# A nanobody against an IPExxxVDY family protein

A cysteine lies within a tyrosine-bearing strand, near a short helix, at the site this nanobody faces on an IPExxxVDY family protein from a Flavobacteriaceae bacterium. All structures and binding changes here are computational predictions, not observations.

Target: MSQIVSLNVPKHIISHSETDDFGEIIAIHCSLEPFDLAFKINSLLGIRLIRSNHDISFKKSEERYMAYSFEPDLNGPLIYLYSNSFIKSHVIKDSGLLFDHQTTEMFLIPELKQADFIIKYVDEKKTVDSFIKSLSLLKEIYSCYRVKKTKIKSKQNLIL

Starting nanobody: QVQLQESGGGLVQPGGSLRLSCAASGSGFRVDEAGWYRQTPGNQRELVATIESDGTTNYADSLKGRFTISRENAENTVYLQMNSLKPEDTAIYYCKYLTTNEDGHLGAYWGQGTQVTVSS

This is the structural model for those sequences.
């Protein structure tokens, strides 16, 4: 009986999927560019959000969403910052006379299209409210608030 | 979810007074803390005053005695009474709210700012 438990213990320790499932989602309203926001958060909190090598993208789509991650190797939250919108601009040829532009806005999380950025916050110690209070010290963040995960069908798009 | 509306700013002579208001609209939340901050061109934003849900207040040291923060119990509205105004009080004043909604979720919200100008 105890030896069978030892085989299960490594699977219990591998709770990363459960931690990811239980992460919190924060909506952010902010007019900064993604790099500037990440820099200000890093300065404020003394953390190191690092831009992902690859933007978030989807097959057969030109959408690109910047992502930043902080994954400390010891005690601390996993923090992922995502830009939520992508703006596509293209020239409309039937206007012919002027350089006419049409823009289309696409969203990483369409259910939260009002949000400029989204944070996924993963911490077993449930420190998310402290984190939001700290974020609110940045005046460039007009608002930041936790959102109900059950209302976000697209949350699987928050990859990284 | 929560929207803030600031009012009461404007032009005033040195020694004058102004009362700023910040009303929070929306439903399904309570206000845990409200506060006022100010910012002058080229400087960092600074705390002016905060008021907690239990009525506890906190003021920047340089402003105590001249400014008073208060709130209306029945109306998610916070006020800043500013007396004996000086030219150095010229700034954009921002309100900030911390809220808890019906799901127990924290939110933080800033107003758009209201200009206060103290000059003769």
């Amino acid at each position: 009986m105890s030896q069978i438990v030892s085989l299960n213990v490594p699977k219990h320790i591998i709770s990363h999927s459960e931690t990811d499932d239980f992460g919190e989602i924060i909506a952010i309203h902010c007019s900064l560019e993604p790099f500037d926001l990440a820099f200000k958060i890093n300065s404020l909190l003394g953390i190191r959000l690092i831009r992902s090598n690859h933007d978030i993208s989807f097959k057969k789509s030109e959408e690109r969403y910047m992502a930043y991650s902080f994954e400390p190797d010891l005690n601390g939250p996993l923090i992922y910052l995502y830009s939520n919108s992508f703006i596509k601009s293209h020239v409309i040829k039937d206007s012919g006379l002027l350089f006419d532009h049409q823009t289309t806005e696409m969203f990483l999380i369409p259910e939260l299209k009002q949000a400029d950025f989204i944070i996924k916050y993963v911490d077993e110690k449930k420190t998310v409210d402290s984190f939001i209070k700290s974020l609110s010290l940045l005046k460039e963040i007009y608002s930041c608030y936790r959102v109900k995960k059950t209302k976000i069908k697209s949350k699987q798009n928050l990859i990284l | 979810q929560v929207q803030l509306q600031e009012s009461g700013g404007g032009l005033v002579q040195p020694g004058g007074s102004l009362r700023l208001s910040c009303a929070a609209s929306g439903s399904g939340f309570r206000v845990d803390e409200a506060g006022w901050y100010r910012q002058t061109p080229g400087n960092q934003r600074e705390l002016v005053a905060t008021i907690e849900s239990d009525g506890t207040t906190n003021y920047a040291d340089s402003l105590k005695g001249r400014f008073t923060i208060s709130r209306e119990n029945a109306e998610n509205t916070v006020y800043l009474q500013m007396n004996s105004l000086k030219p150095e009080d010229t700034a954009i004043y921002y309100c900030k709210y911390l809220t808890t909604n019906e799901d127990g979720h924290l939110g933080a919200y800033w107003g758009q700012g209201t200009q206060v100008t103290v000059s003769s």

Numbering is sequential along each chain, not an antibody scheme. Residues named below with numbers above 120 are the target's, and the rest are the nanobody's. Each variant is compared with the working design, the best so far.

## 1. Positions 31 and 105

What happens with threonine in place of Val31 and tyrosine in place of His105?

Predicted binding is much stronger, and this becomes the working design. In CDR3, His105 lies against the target's Arg146 and Lys148, while tyrosine also reaches Val147. Its larger ring plausibly covers more of their hydrocarbon surface. Position 31, in CDR1, makes no lasting contact either way, so tyrosine is the likelier cause.

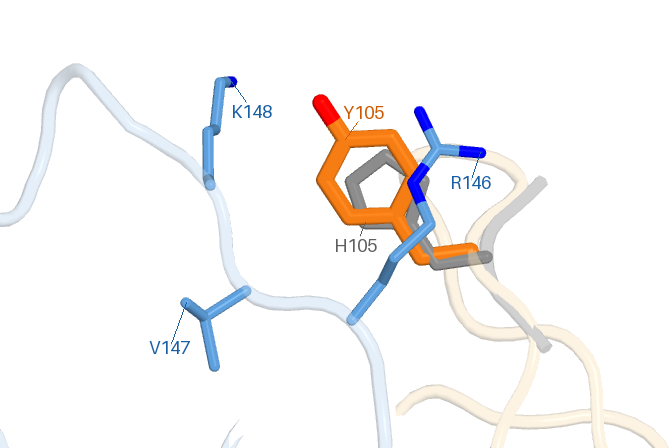
Tyrosine in place of His105 beside Arg146, Val147 and Lys148, with the old side chain gray, the new orange and the target blue. In every panel, a dashed line is a polar contact in that particular model; the text goes by what most predictions agree on, which may be fewer bonds.

## 2. Positions 103 and 105

What about glycine in place of both Asp103 and Tyr105?

The variant scores far below the working design. Asp103's salt bridge to Lys148 disappears, and Gly105 only grazes Arg146. Glycines may also loosen CDR3.

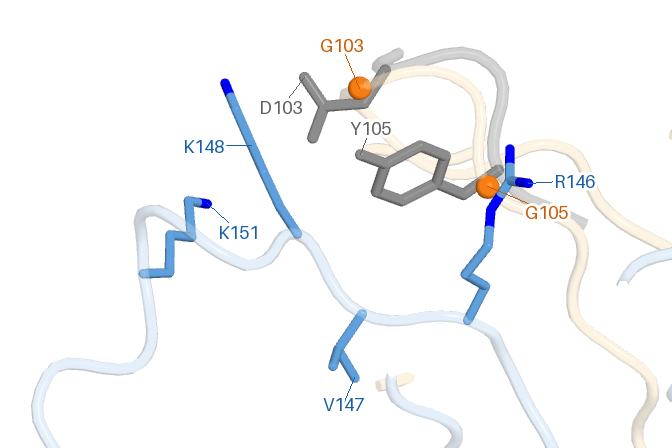
Glycines in place of Asp103 and Tyr105, near Arg146, Val147 and Lys148.

## 3. Positions 98 and 109

How do phenylalanine in place of Leu98 and tryptophan in place of Tyr109 fare?

The predicted effect is positive, and both CDR3 swaps join the working design. Leu98 only brushes Lys133, whereas phenylalanine rests on Lys133 and Ser136, apparently filling space beside the helix. Tryptophan keeps tyrosine's partners, Ser143 and Tyr145.

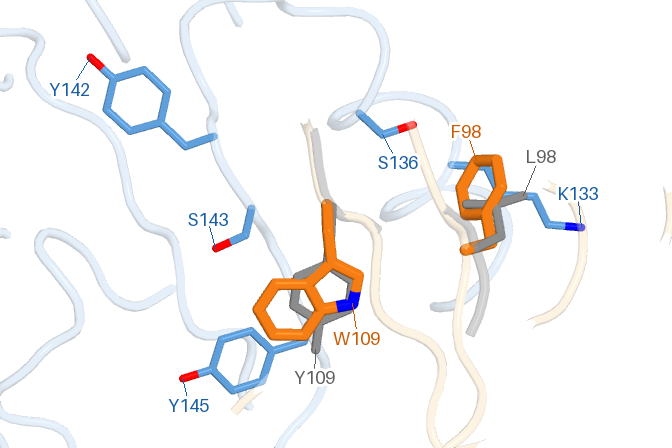
Phenylalanine in place of Leu98 and tryptophan in place of Tyr109, with Lys133, Ser136, Ser143 and Tyr145.

## 4. Positions 98 and 105

What follows from leucine in place of Phe98 and histidine in place of Tyr105?

Predicted binding is much weaker. These reversions give up contact with Ser136 and Val147 respectively, suggesting that the larger rings' reach matters at one or both positions.

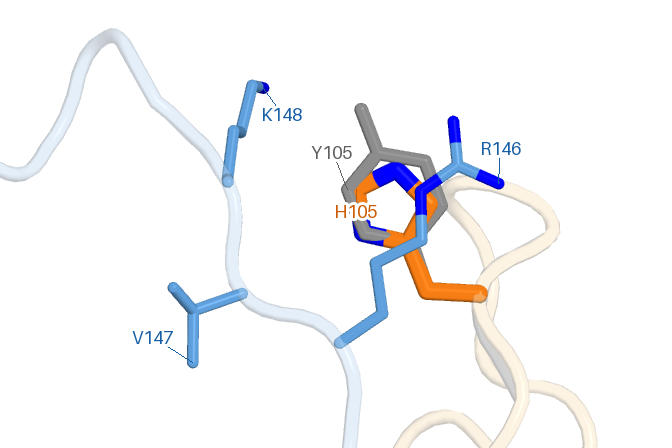
Histidine in place of Tyr105, beside Arg146, Val147 and Lys148.

## 5. Positions 98 and 105

And valine in place of Phe98, with serine in place of Tyr105?

This scores far below the working design. No reliable pose emerges, so new contacts cannot be read, though such short side chains probably cannot cover what the rings did.

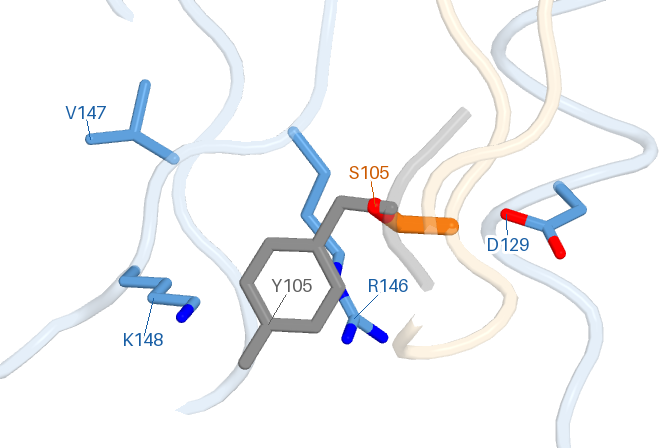
Serine in place of Tyr105, with Asp129, Arg146, Val147 and Lys148.

## 6. Positions 98 and 105

What does arginine in place of both Phe98 and Tyr105 do?

The predicted effect is strongly negative, and the binding position is uncertain. Repulsion is a reasonable guess, since the rings lay against positively charged Lys133, Arg146 and Lys148.

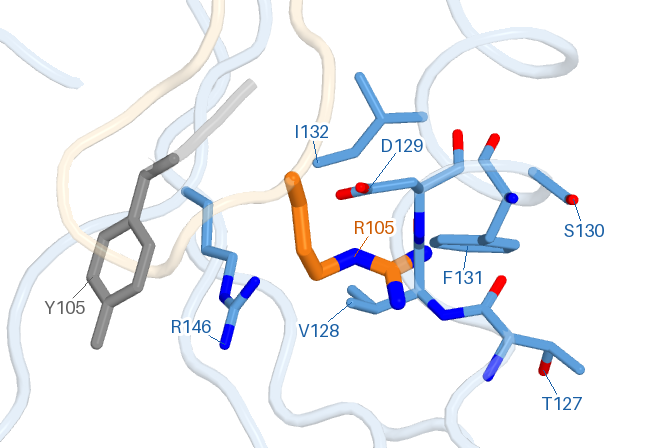
Arginine in place of Tyr105, laid onto the earlier pose, near Asp129, Ile132 and Arg146.

## 7. Positions 96 and 106

How does CDR3 respond to leucine in place of Lys96 and valine in place of Leu106?

Predicted binding is weaker. Leucine cannot donate Lys96's hydrogen bonds to Ser136. Val106 retains Asp129 and the backbone hydrogen bond to Arg146, but falls short of Ile132 and Lys133. Either loss could be responsible.

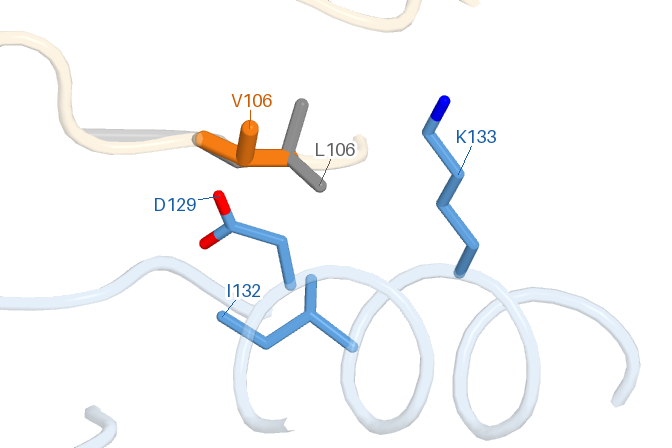
Valine in place of Leu106, facing Asp129, Ile132 and Lys133.

## 8. Positions 103 and 106

What comes of threonine in place of Asp103 and phenylalanine in place of Leu106?

The variant scores far below the working design. Phenylalanine keeps leucine's partners, while uncharged threonine loses Lys148. The missing salt bridge is the visible suspect, although the ring may also fit poorly.

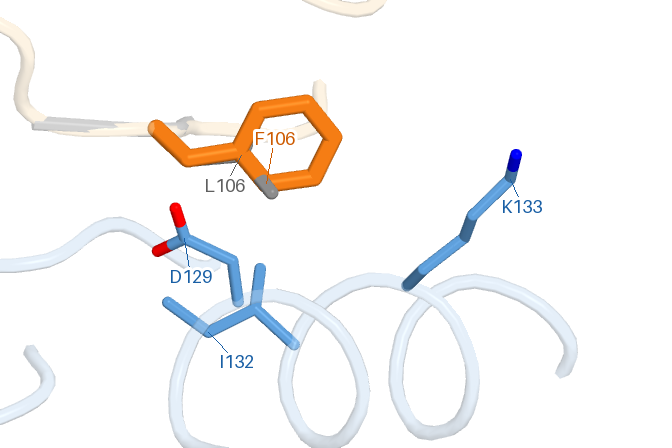
Phenylalanine in place of Leu106, facing Asp129, Ile132 and Lys133.

## 9. Positions 105 and 106

What about phenylalanine in place of Tyr105 and asparagine in place of Leu106?

Predicted binding is much weaker. Phe105 preserves tyrosine's contacts, but polar Asn106 leaves Ile132 and Lys133, probably sacrificing hydrophobic packing. A new hydrogen bond from Gln1 to Tyr145 does not offset the change.

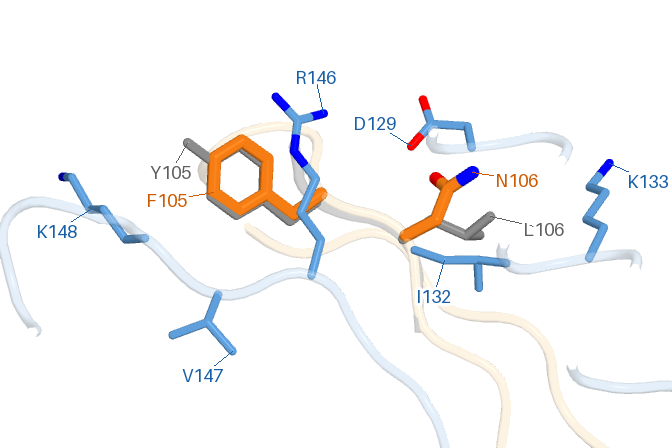
Phenylalanine in place of Tyr105 and asparagine in place of Leu106, with Asp129, Ile132, Lys133 and Arg146 to Lys148.

## 10. Positions 105 and 109

How do valine in place of Tyr105 and tyrosine in place of Trp109 compare?

The predicted effect is strongly negative, with no dependable pose. Tyrosine at 109 fitted earlier designs, so suspicion falls on valine, perhaps too short to span Arg146 to Lys148.

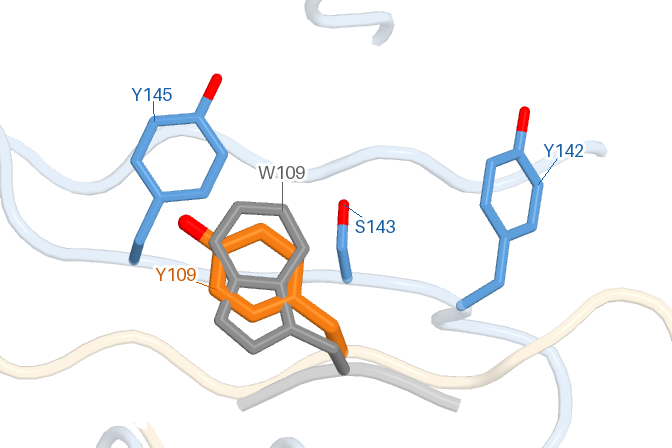
Tyrosine in place of Trp109, near Tyr142, Ser143 and Tyr145.

## 11. Positions 98 and 103

What happens with asparagine in place of Phe98 and tyrosine in place of Asp103?

This variant scores far below the working design. Asn98 loses the helix, and Tyr103 merely skims Lys148, without a salt bridge. The loop seems to rearrange: Tyr105 leaves Arg146 for Asp129, Ile132 and Lys133, while Lys96 loses part of its hold on Ser136.

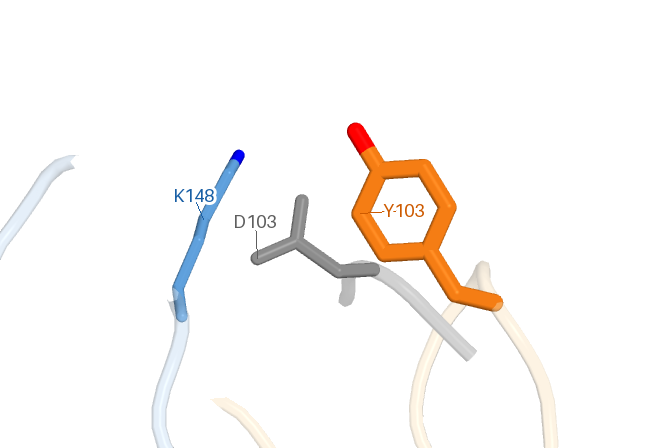
Tyrosine in place of Asp103 near Lys148, with the old binder laid onto the new pose.

## 12. Positions 106 and 109

What do asparagine in place of Leu106 and lysine in place of Trp109 bring?

Predicted binding is much weaker. Asn106 touches Ile132 and hydrogen-bonds to Asp129's backbone, but loses Lys133. Lys109 keeps Ser143 and loses Tyr145, which likely prefers an aromatic neighbour.

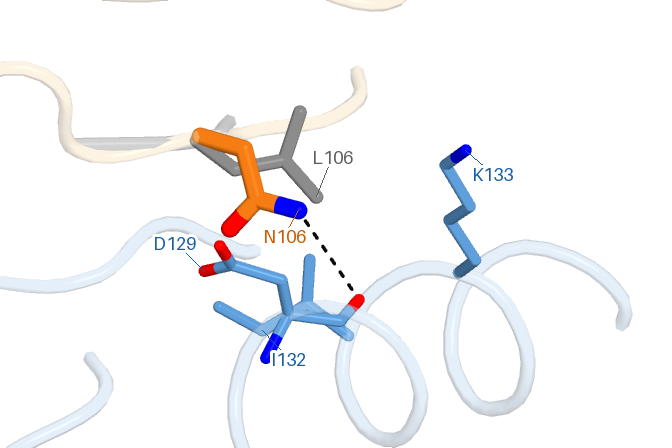
Asparagine in place of Leu106, facing Asp129, Ile132 and Lys133.

## 13. Positions 31 and 109

And isoleucine in place of Thr31, with tyrosine in place of Trp109?

The variant scores about level with the working design, which stays. Position 31 still has no lasting contact, and either ring at 109 meets Ser143 and Tyr145. This suggests that Phe98 supplied most of variant 3's gain.

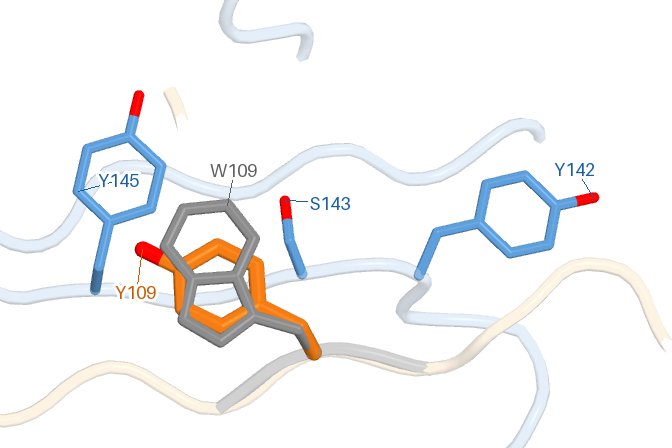
Tyrosine in place of Trp109, beside Tyr142, Ser143 and Tyr145.

## 14. Positions 105 and 108

What results from aspartate in place of Tyr105 and methionine in place of Ala108?

The predicted effect is strongly negative. Asp105 forms a salt bridge with Arg146 but abandons Val147 and Lys148. Met108 keeps the backbone hydrogen bond to Cys144 and adds packing against Ser136, Ile141, Ser143 and Cys144. It may crowd its neighbours, since Lys96's packing on Ser136 and Trp110's hydrogen bond to it both vanish.

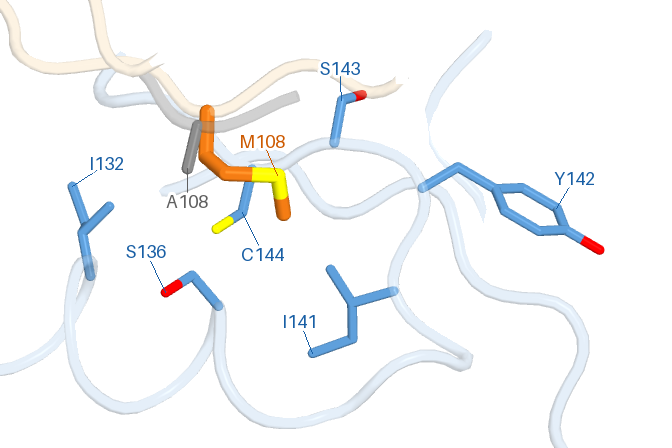
Methionine in place of Ala108, among Ser136, Ile141, Ser143 and Cys144.

## 15. Positions 105 and 106

How do leucine in place of Tyr105 and threonine in place of Leu106 fare?

Predicted binding is about unchanged, and neither swap is kept. Leu105 covers Arg146, Val147 and Lys148, so a ring seems dispensable. Thr106 loses Ile132 and Lys133 but hydrogen-bonds to Asp129. That may compensate, alongside a new Glu33 salt bridge to Lys133 and a Gln1 hydrogen bond to Tyr145.

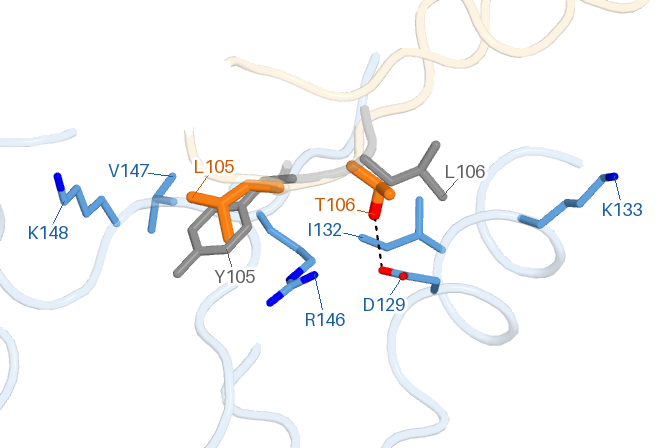
Leucine in place of Tyr105 and threonine in place of Leu106, with Asp129, Ile132, Lys133 and Arg146 to Lys148.

## 16. Positions 103 and 107

What about glutamate in place of both Asp103 and Gly107?

This scores far below the working design and yields no trustworthy pose. Position 103 keeps its charge but lengthens. Gly107 sits close to Cys144 and Tyr145, perhaps leaving no room for a side chain, but the cause remains unresolved.

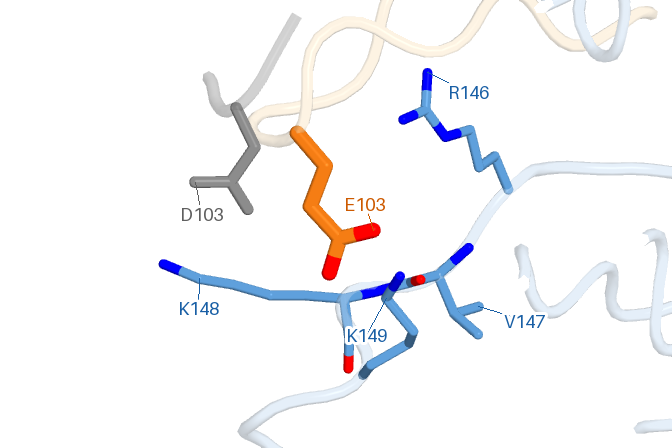
Glutamate in place of Asp103, laid onto the earlier pose, near Arg146, Val147 and Lys148.

## What this target wants

Variant 3 is the best overall, carrying Thr31, Phe98, Tyr105 and Trp109. It scores far above the start, with a confidently modelled interface.

Final nanobody: QVQLQESGGGLVQPGGSLRLSCAASGSGFRTDEAGWYRQTPGNQRELVATIESDGTTNYADSLKGRFTISRENAENTVYLQMNSLKPEDTAIYYCKYFTTNEDGYLGAWWGQGTQVTVSS

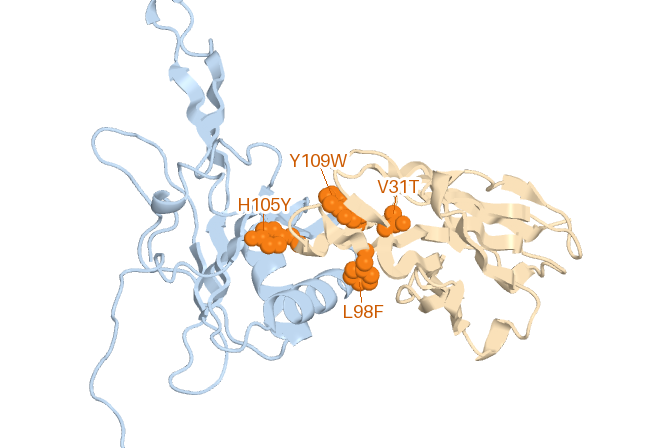
The final complex, with the target pale blue, the nanobody pale orange and changed side chains as orange spheres.

The predictions favor backbone hydrogen bonds from Leu106, Ala108 and Trp110 to the target's Arg146, Cys144 and Tyr142, with framework Gln39 and Arg45 against Lys139. Along the helix, they favor lysine at 96 for Ser136, phenylalanine at 98 and leucine at 106, where threonine is tolerated alongside Leu105. Along the strand and following loop, they favor an aromatic at 109, tyrosine or possibly leucine at 105, and aspartate at 103 for Lys148.

Because the swaps come in pairs, individual effects remain inferences. The predictions argue against small or charged residues at 98 and 105, asparagine at 106, losing Asp103, and added bulk at 107 or 108.